Designing a nanobody against an Arthrobacter ABM domain-containing protein

Target: MRSSCWSDVPLPRKKPKLILEHATLTIRPDGHEAFLAAFPQIRAHLVASRGCRSVDLYPSVDREDVYLLRVAWDTLEDHTEVFPGSEHGRAVLAELQDHVQSLDIVHFGGVPVSTSA

Starting nanobody, numbered sequentially along the chain: QVQLVESGGGLVQPGGSLRLSCAASGFTNYSIKDFAMGWFRQAPGQGLEAVAAISSGGGSTYYADSVKGRFTISRDNSKNTLYLQMNSLRAEDTAVYYCAAKKGYDPNGYSYTLYWGQGTLVTVSS

The predicted pose of the binder on its target:
């Protein structure tokens, strides 16, 4: 084996495959029912988006006006680069802006951390 | 709870001017100075368009090509207020204008918190 695997110290440029987007959504005052009525359209756009694998919405048990939108993506770039510029991404943003007062977005790798006992 | 409240919209003739304000309140651990701020607009039947943005420190600004030279974004961090001075208004500027505040947590801006206001209507019509 040549030391070519060492001659160009490649940093891991590739982001993890399978990315979990966690979007915490705070709903506008008195907007709970309207948001839930709009969500099927939001979901349809997300499901149709390049690289989207699943879309789940969870109500907060602590805060009545808060939801977790969890979206699985093939790659980070599918969400952070492709989706915002797409027809589907623009539609989702417009719908969210109508119903959501604020959002907080973070991304996780799809491989769970495990430990041996 | 953080709130952004826009004001200053209304009906104006083409060529006229308006000044929009966005008052921020409800911060417990932050102030407006920690956020990049921006104005977005949505015309009837259209998508959301970024109009102008200003960095947290005020040193960098962005303007959509459609508004360059006519609109000026500014901020007064001591009053937790963002402004949009709109001059030489045109019919195509008719839209609901929204204030937004964004704080990123990574160098690429992939993780962030974003707040939106409720919007203020600007109508440019004879």
């Amino acid at each position: 084996m040549r030391s070519s695997c060492w001659s160009d110290v490649p940093l891991p440029r590739k982001k993890p495959k399978l990315i979990l987007e966690h979007a915490t959504l705070t709903i506008r005052p008195d907007g709970h029912e309207a948001f839930l009525a709009a969500f099927p359209q939001i979901r349809a756009h997300l499901v149709a988006s390049r690289g989207c694998r699943s879309v789940d919405l969870y109500p907060s048990v602590d805060r009545e006006d808060v939801y977790l939108l969890r979206v699985a993506w093939d790659t980070l770039e599918d969400h952070t680069e492709v989706f915002p510029g797409s027809e589907h991404g623009r539609a989702v943003l417009a719908e969210l802006q109508d119903h959501v007062q604020s959002l907080d977005i973070v991304h996780f790798g799809g491989v769970p951390v495990s430990t041996s006992a | 709870q953080v709130q952004l409240v826009e004001s200053g919209g209304g009906l104006v003739q083409p060529g006229g001017s308006l000044r929009l304000s966005c008052a921020a309140s409800g911060f417990t651990n932050y102030s407006i100075k920690d956020f990049a701020m921006g104005w977005f607009r949505q015309a009837p039947g259209q998508g959301l368009e970024a109009v102008a943005a200003i960095s947290s420190g005020g040193g960098s600004t962005y303007y959509a090509d459609s508004v360059k030279g006519r609109f000026t974004i500014s901020r007064d961090n001591s009053k937790n207020t963002l402004y949009l001075q709109m001059n030489s208004l045109r019919a195509e500027d008719t839209a609901v204008y929204y204030c937004a505040a964004k704080k990123g947590y990574d160098p690429n801006g992939y993780s962030y918190t974003l707040y939106w206001g409720q919007g203020t209507l600007v109508t440019v019509s004879s």

All structures and binding changes here are computed predictions, not measurements.

1. The binder's Tyr110, in its CDR3 loop, rests against target Leu76 and Thr80 and hydrogen-bonds to Glu81. What is the predicted binding consequence of Y110K? Decline. Lysine keeps only the Thr80 contact, probably because a slim, charged chain cannot cover the surface a ring does. The starting sequence remains the working design.

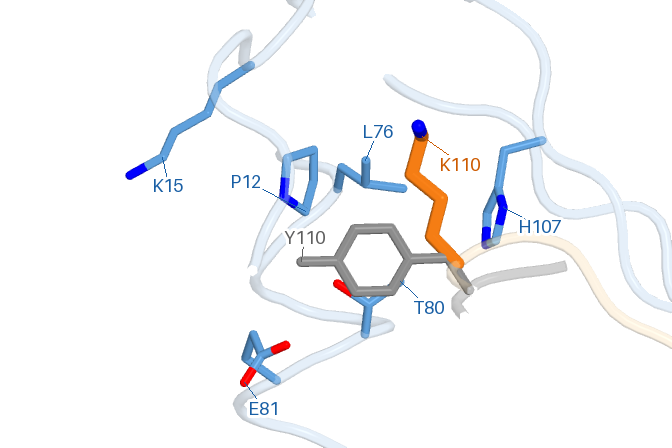
Y110K near target Leu76, Thr80 and Glu81, with the old side chain gray, the new one orange and target residues blue. Throughout, dashed lines are the polar contacts of just the one model drawn; only those that persist from model to model count as bonds in the text.

2. Binder Tyr112 lies against target Leu103 and Ile105, pairing backbones with the latter, while binder Thr113 hydrogen-bonds to target Asp104. Is Y112F+T113H predicted to bind more tightly than the working design? Yes, more tightly. Both positions keep their contacts, and His113 also leans on Asp104. Elsewhere, binder Tyr105 reaches target Thr80 and His107, and binder Gln1 bonds to target Arg63, while binder Leu48, Tyr98 and Leu114 lose packing. The fit along the target strand may be better, though neither change can be credited alone. Both are carried forward.

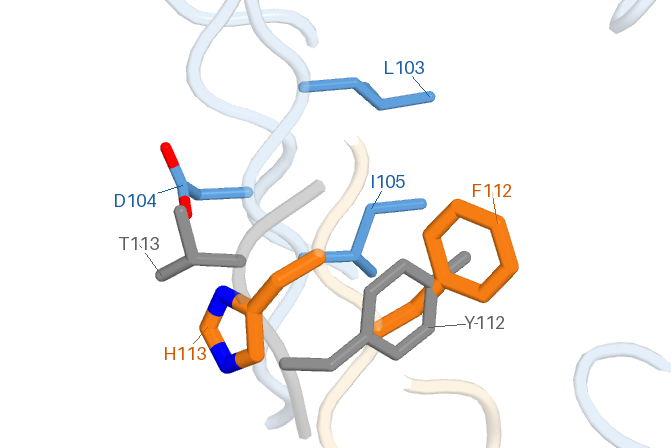
Y112F+T113H beside target Leu103, Asp104 and Ile105.

3. Binder Tyr105 touches target Thr80 and His107, and binder Ser111 grazes target Ile105 and Val106. How does Y105I+S111R alter modelled binding? It erodes it severely. The binder can no longer be placed reliably, so contacts cannot show which change is responsible. Neither is kept.

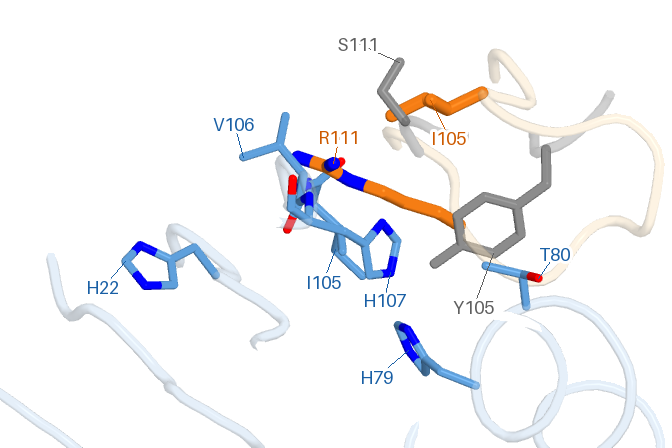
Y105I+S111R laid onto the working design's pose, near target Thr80, Ile105, Val106 and His107.

4. Binder Tyr30, in CDR1, has no consistent target contact, whereas binder Phe112 sits on target Leu103 and Ile105. Does predicted binding survive Y30E+F112Y intact? No, it weakens greatly, and no dependable arrangement emerges. The restored hydroxyl may suit this nonpolar patch poorly, but an indirect effect of Glu30 is also possible. Both changes are dropped.

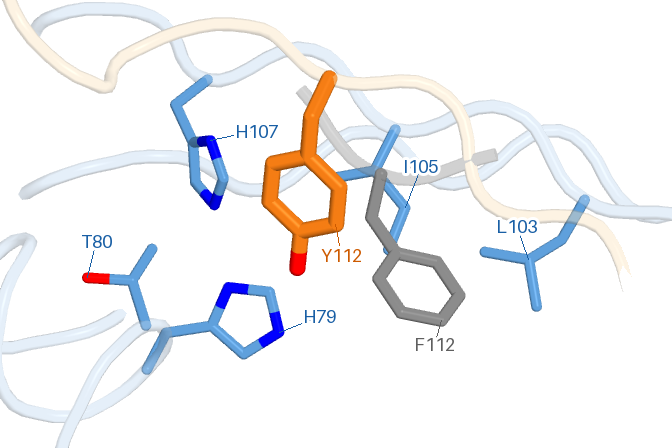
F112Y with target His79, Leu103, Ile105 and His107.

5. Binder Tyr110 now touches target Leu76 and makes a backbone hydrogen bond to His107, while binder Phe112 covers target Leu103 and Ile105. Is Y110N+F112W a predicted gain, a loss or neutral? A large loss. The binder's placement becomes uncertain. Asparagine may be too small or tryptophan too bulky, and the working design stands.

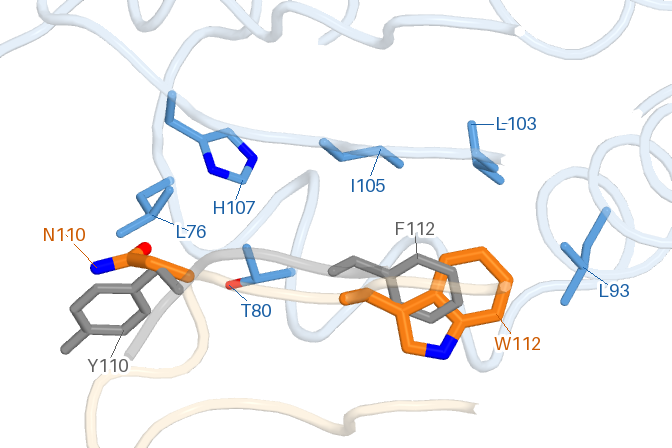
Y110N+F112W laid onto the working design's pose, near target Leu76, Leu103, Ile105 and His107.

6. Binder Leu114 pairs backbones with target Leu103. Binder Tyr115 lies over target Ser102 and Asp104, hydrogen-bonding to the latter. What verdict describes expected binding after L114I+Y115R? Decline, and a steep one. No trustworthy complex is available to explain it, although branching nearer the backbone or removing the ring could disturb the strand pairing. Neither change is retained.

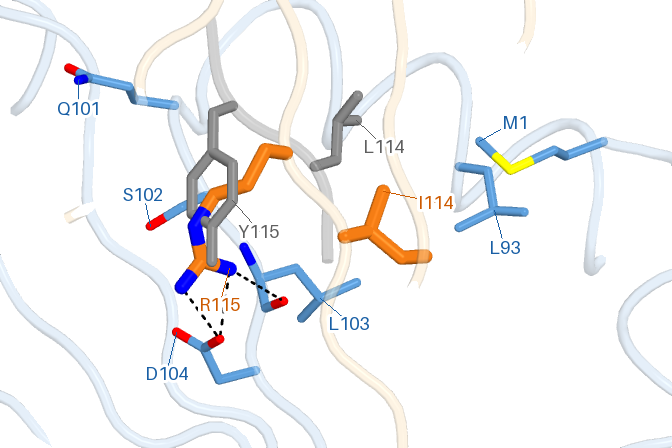
L114I+Y115R beside target Ser102, Leu103 and Asp104.

7. The ring of binder Tyr105 rests on target Thr80 and His107. Is the Y105Q variant computed to bind more tightly than the working design? No, far less tightly. It finds no clear position on the target. This single change shows that the position matters, and suggests that a flexible amide cannot replace a flat aromatic face. It is discarded.

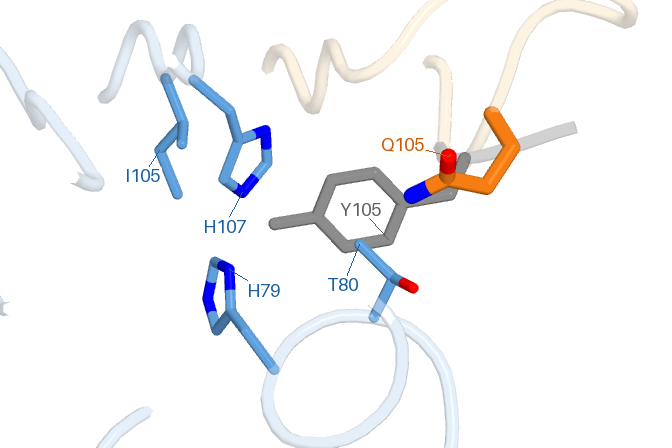
Y105Q among target His79, Thr80, Ile105 and His107.

8. Binder Phe112 contacts target Leu103 and Ile105, and binder Tyr115 contacts target Ser102 and Asp104. What does F112Y+Y115W do to predicted binding? It erodes it sharply. Tyr112 holds on to Ile105 but leaves Leu103, and Trp115 touches only Ser102. Losing nonpolar packing and the Asp104 hydrogen bond may both contribute. The pair is set aside.

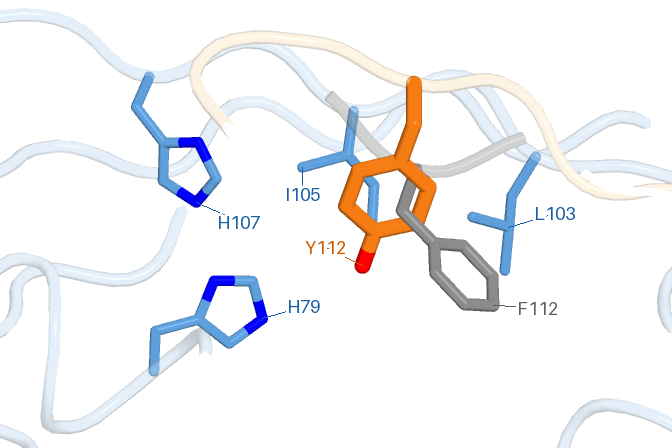
F112Y near target His79, Leu103, Ile105 and His107.

9. Binder Tyr105 meets target Thr80 and His107, while binder Tyr115 spans target Ser102 and Asp104. Does modelled binding come through Y105K+Y115L intact? No, it becomes much weaker. Lys105 forms a salt bridge with Asp104 instead, and Leu115 only brushes target Gln101 and Ser102. Binder Gln1, Phe112 and Trp116 also lose contacts. The new charge pair apparently cannot make up for the missing rings, and the working design is unchanged.

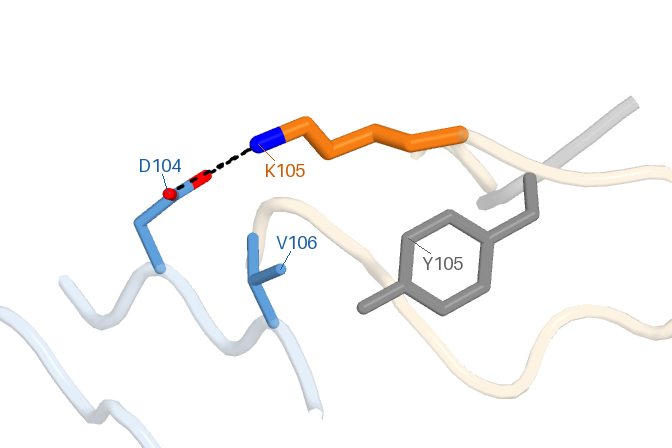
Y105K near target Asp104 and Val106, with the earlier binder laid onto the new pose.

10. Binder Leu114 holds target Leu103 through backbone hydrogen bonding alone. Does L114Y count as a gain, a loss or neutral for predicted binding? A heavy loss. No convincing binding geometry remains. A backbone contact can still depend on its side chain, and tyrosine may be too large to let the strands meet. Leucine stays.

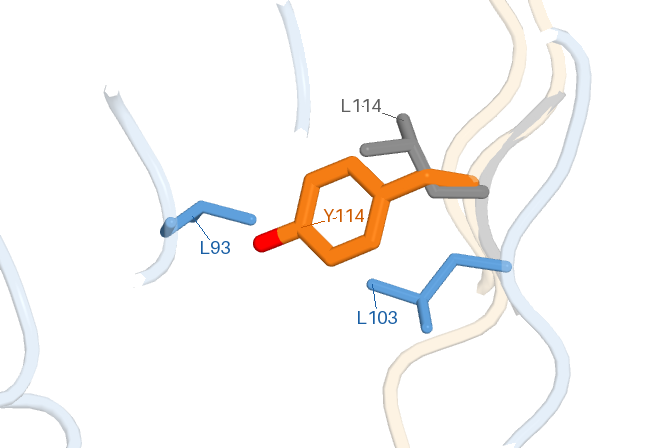
L114Y laid onto the working design's pose, beside target Leu93 and Leu103.

11. Binder Tyr115 covers target Ser102 and Asp104 and hydrogen-bonds to that aspartate. What follows for computed binding with Y115S? Decline, by a wide margin. The binder's position is left unresolved. Serine still offers a hydroxyl, so tyrosine's reach and ring surface are probably what is missing. The change is dropped.

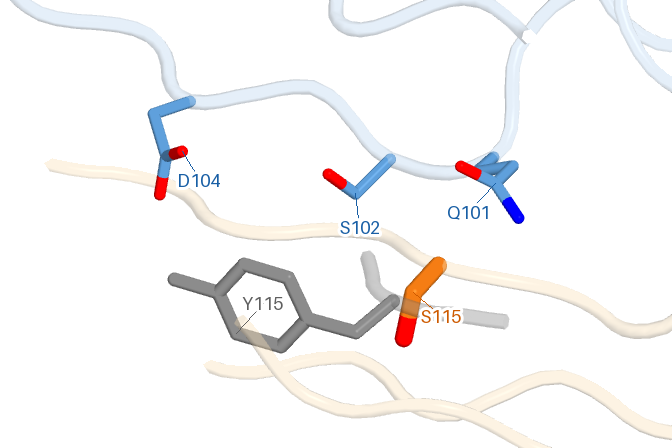
Y115S beside target Gln101, Ser102 and Asp104.

12. Binder Tyr105 sits against target Thr80 and His107. Is Y105F expected to bind more tightly than the working design? Yes, more tightly. Phe105 keeps those contacts and adds target His79 and Pro84, while binder Phe112 gains target Leu93. Without its hydroxyl, the ring can probably settle closer to the target helix with no polar group to bury. This becomes the working design.

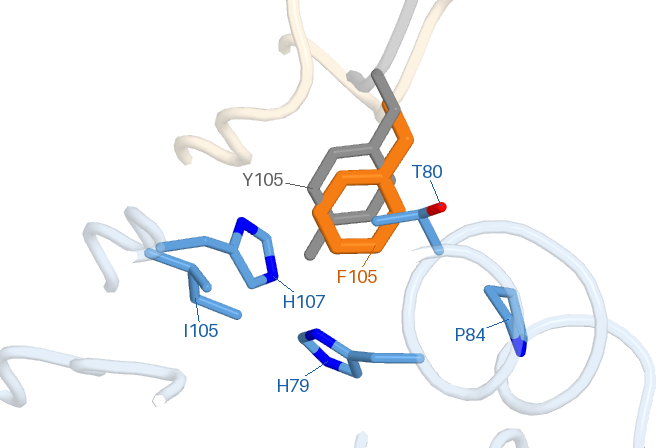
Y105F among target His79, Thr80, Pro84 and His107.

13. Binder Ser111 only skims target Ile105 and Val106. How does S111L affect predicted binding? It erodes it badly. The complex cannot be modelled with confidence. Despite the nonpolar neighbours, there may be room only for a small residue, which would also fit the arginine in step 3. Serine is retained.

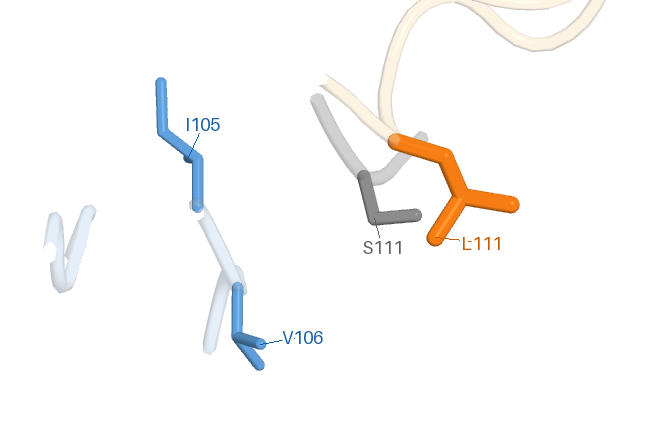
S111L next to target Ile105 and Val106.

14. Binder His113 leans on target Asp104 and hydrogen-bonds to it. Does predicted binding survive H113T intact? No, it weakens greatly. Threonine makes the same kinds of contact, but the binder shifts. Its Phe105 leaves target His79, Thr80 and Pro84, while its framework gains contacts with target Leu93 and Gln97. Histidine seems to help set the overall orientation, and it stays.

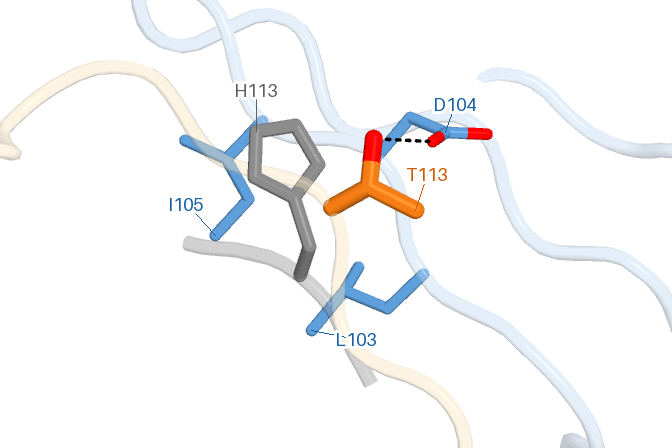
H113T beside target Leu103, Asp104 and Ile105.

15. Binder Tyr115 still lies across target Ser102 and bonds to Asp104. Is Y115E a gain, a loss or neutral for modelled binding? A large loss. No reliable placement results. Glutamate removes the ring and would bring a negative charge close to Asp104, both plausible costs. It is not adopted.

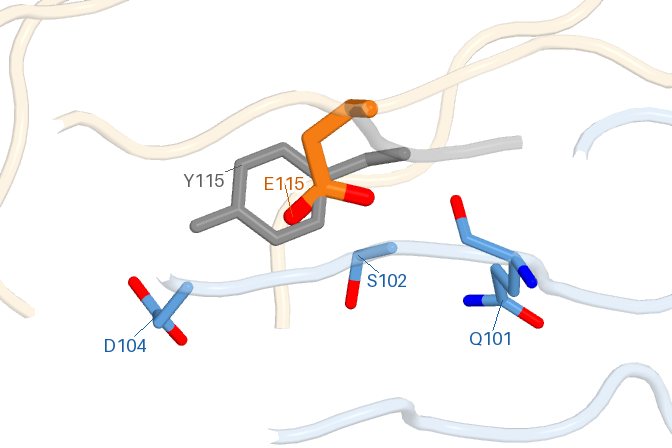
Y115E near target Gln101, Ser102 and Asp104.

16. Binder Phe112 touches target Leu93, Leu103 and Ile105, and binder His113 engages target Asp104. Which word sums up the predicted binding effect of F112Y+H113T? Decline, a large one. The strand contacts persist, but Tyr112 loses Leu93. The binder shifts and its Phe105 again leaves the helix, while its Leu48, Tyr98 and Tyr110 pick up contacts. Step 14 suggests that H113T could account for this alone. Neither change is kept.

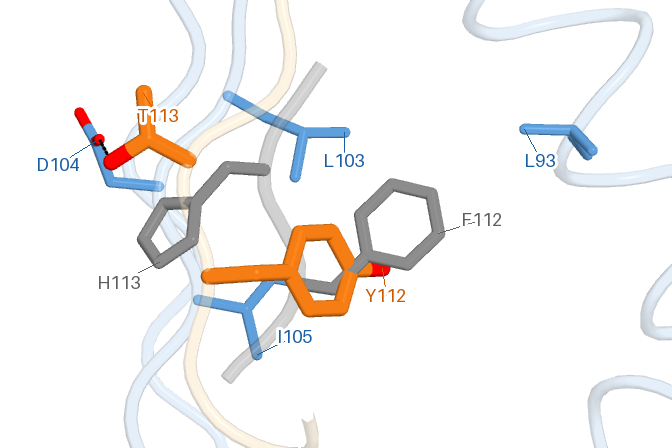
F112Y+H113T with target Leu93, Leu103, Asp104 and Ile105.

The best design carries Y105F+Y112F+T113H. It has a confidently modelled interface and is predicted to bind far better than the start.

Final sequence: QVQLVESGGGLVQPGGSLRLSCAASGFTNYSIKDFAMGWFRQAPGQGLEAVAAISSGGGSTYYADSVKGRFTISRDNSKNTLYLQMNSLRAEDTAVYYCAAKKGFDPNGYSFHLYWGQGTLVTVSS

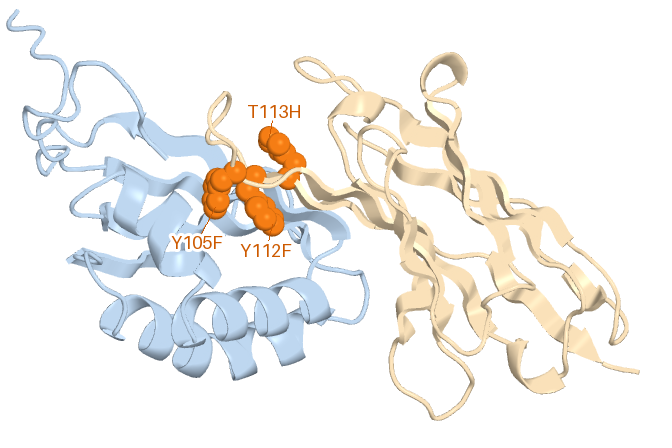
The final complex, with the target pale blue, the binder pale orange and the side chains of Y105F+Y112F+T113H as orange spheres.

The predictions favor a binder that runs alongside the target strand from Gln101 to His107. Binder Phe112, Leu114 and Trp116 pair backbones with target Ile105, Leu103 and Gln101 respectively, and binder Gly117 and Gln118 also bond to Gln101.

Among binder side chains, they favor phenylalanine at 105 against target His79, Thr80 and Pro84, tyrosine at 110 against target Leu76, and histidine at 113 and tyrosine at 115 around target Asp104. Phenylalanine at 112 suits the target's nonpolar Leu93, Leu103 and Ile105, although no step isolates its benefit. The predictions disfavor giving up the rings at binder positions 105, 110, 113 and 115, or adding bulk at 111 and 114.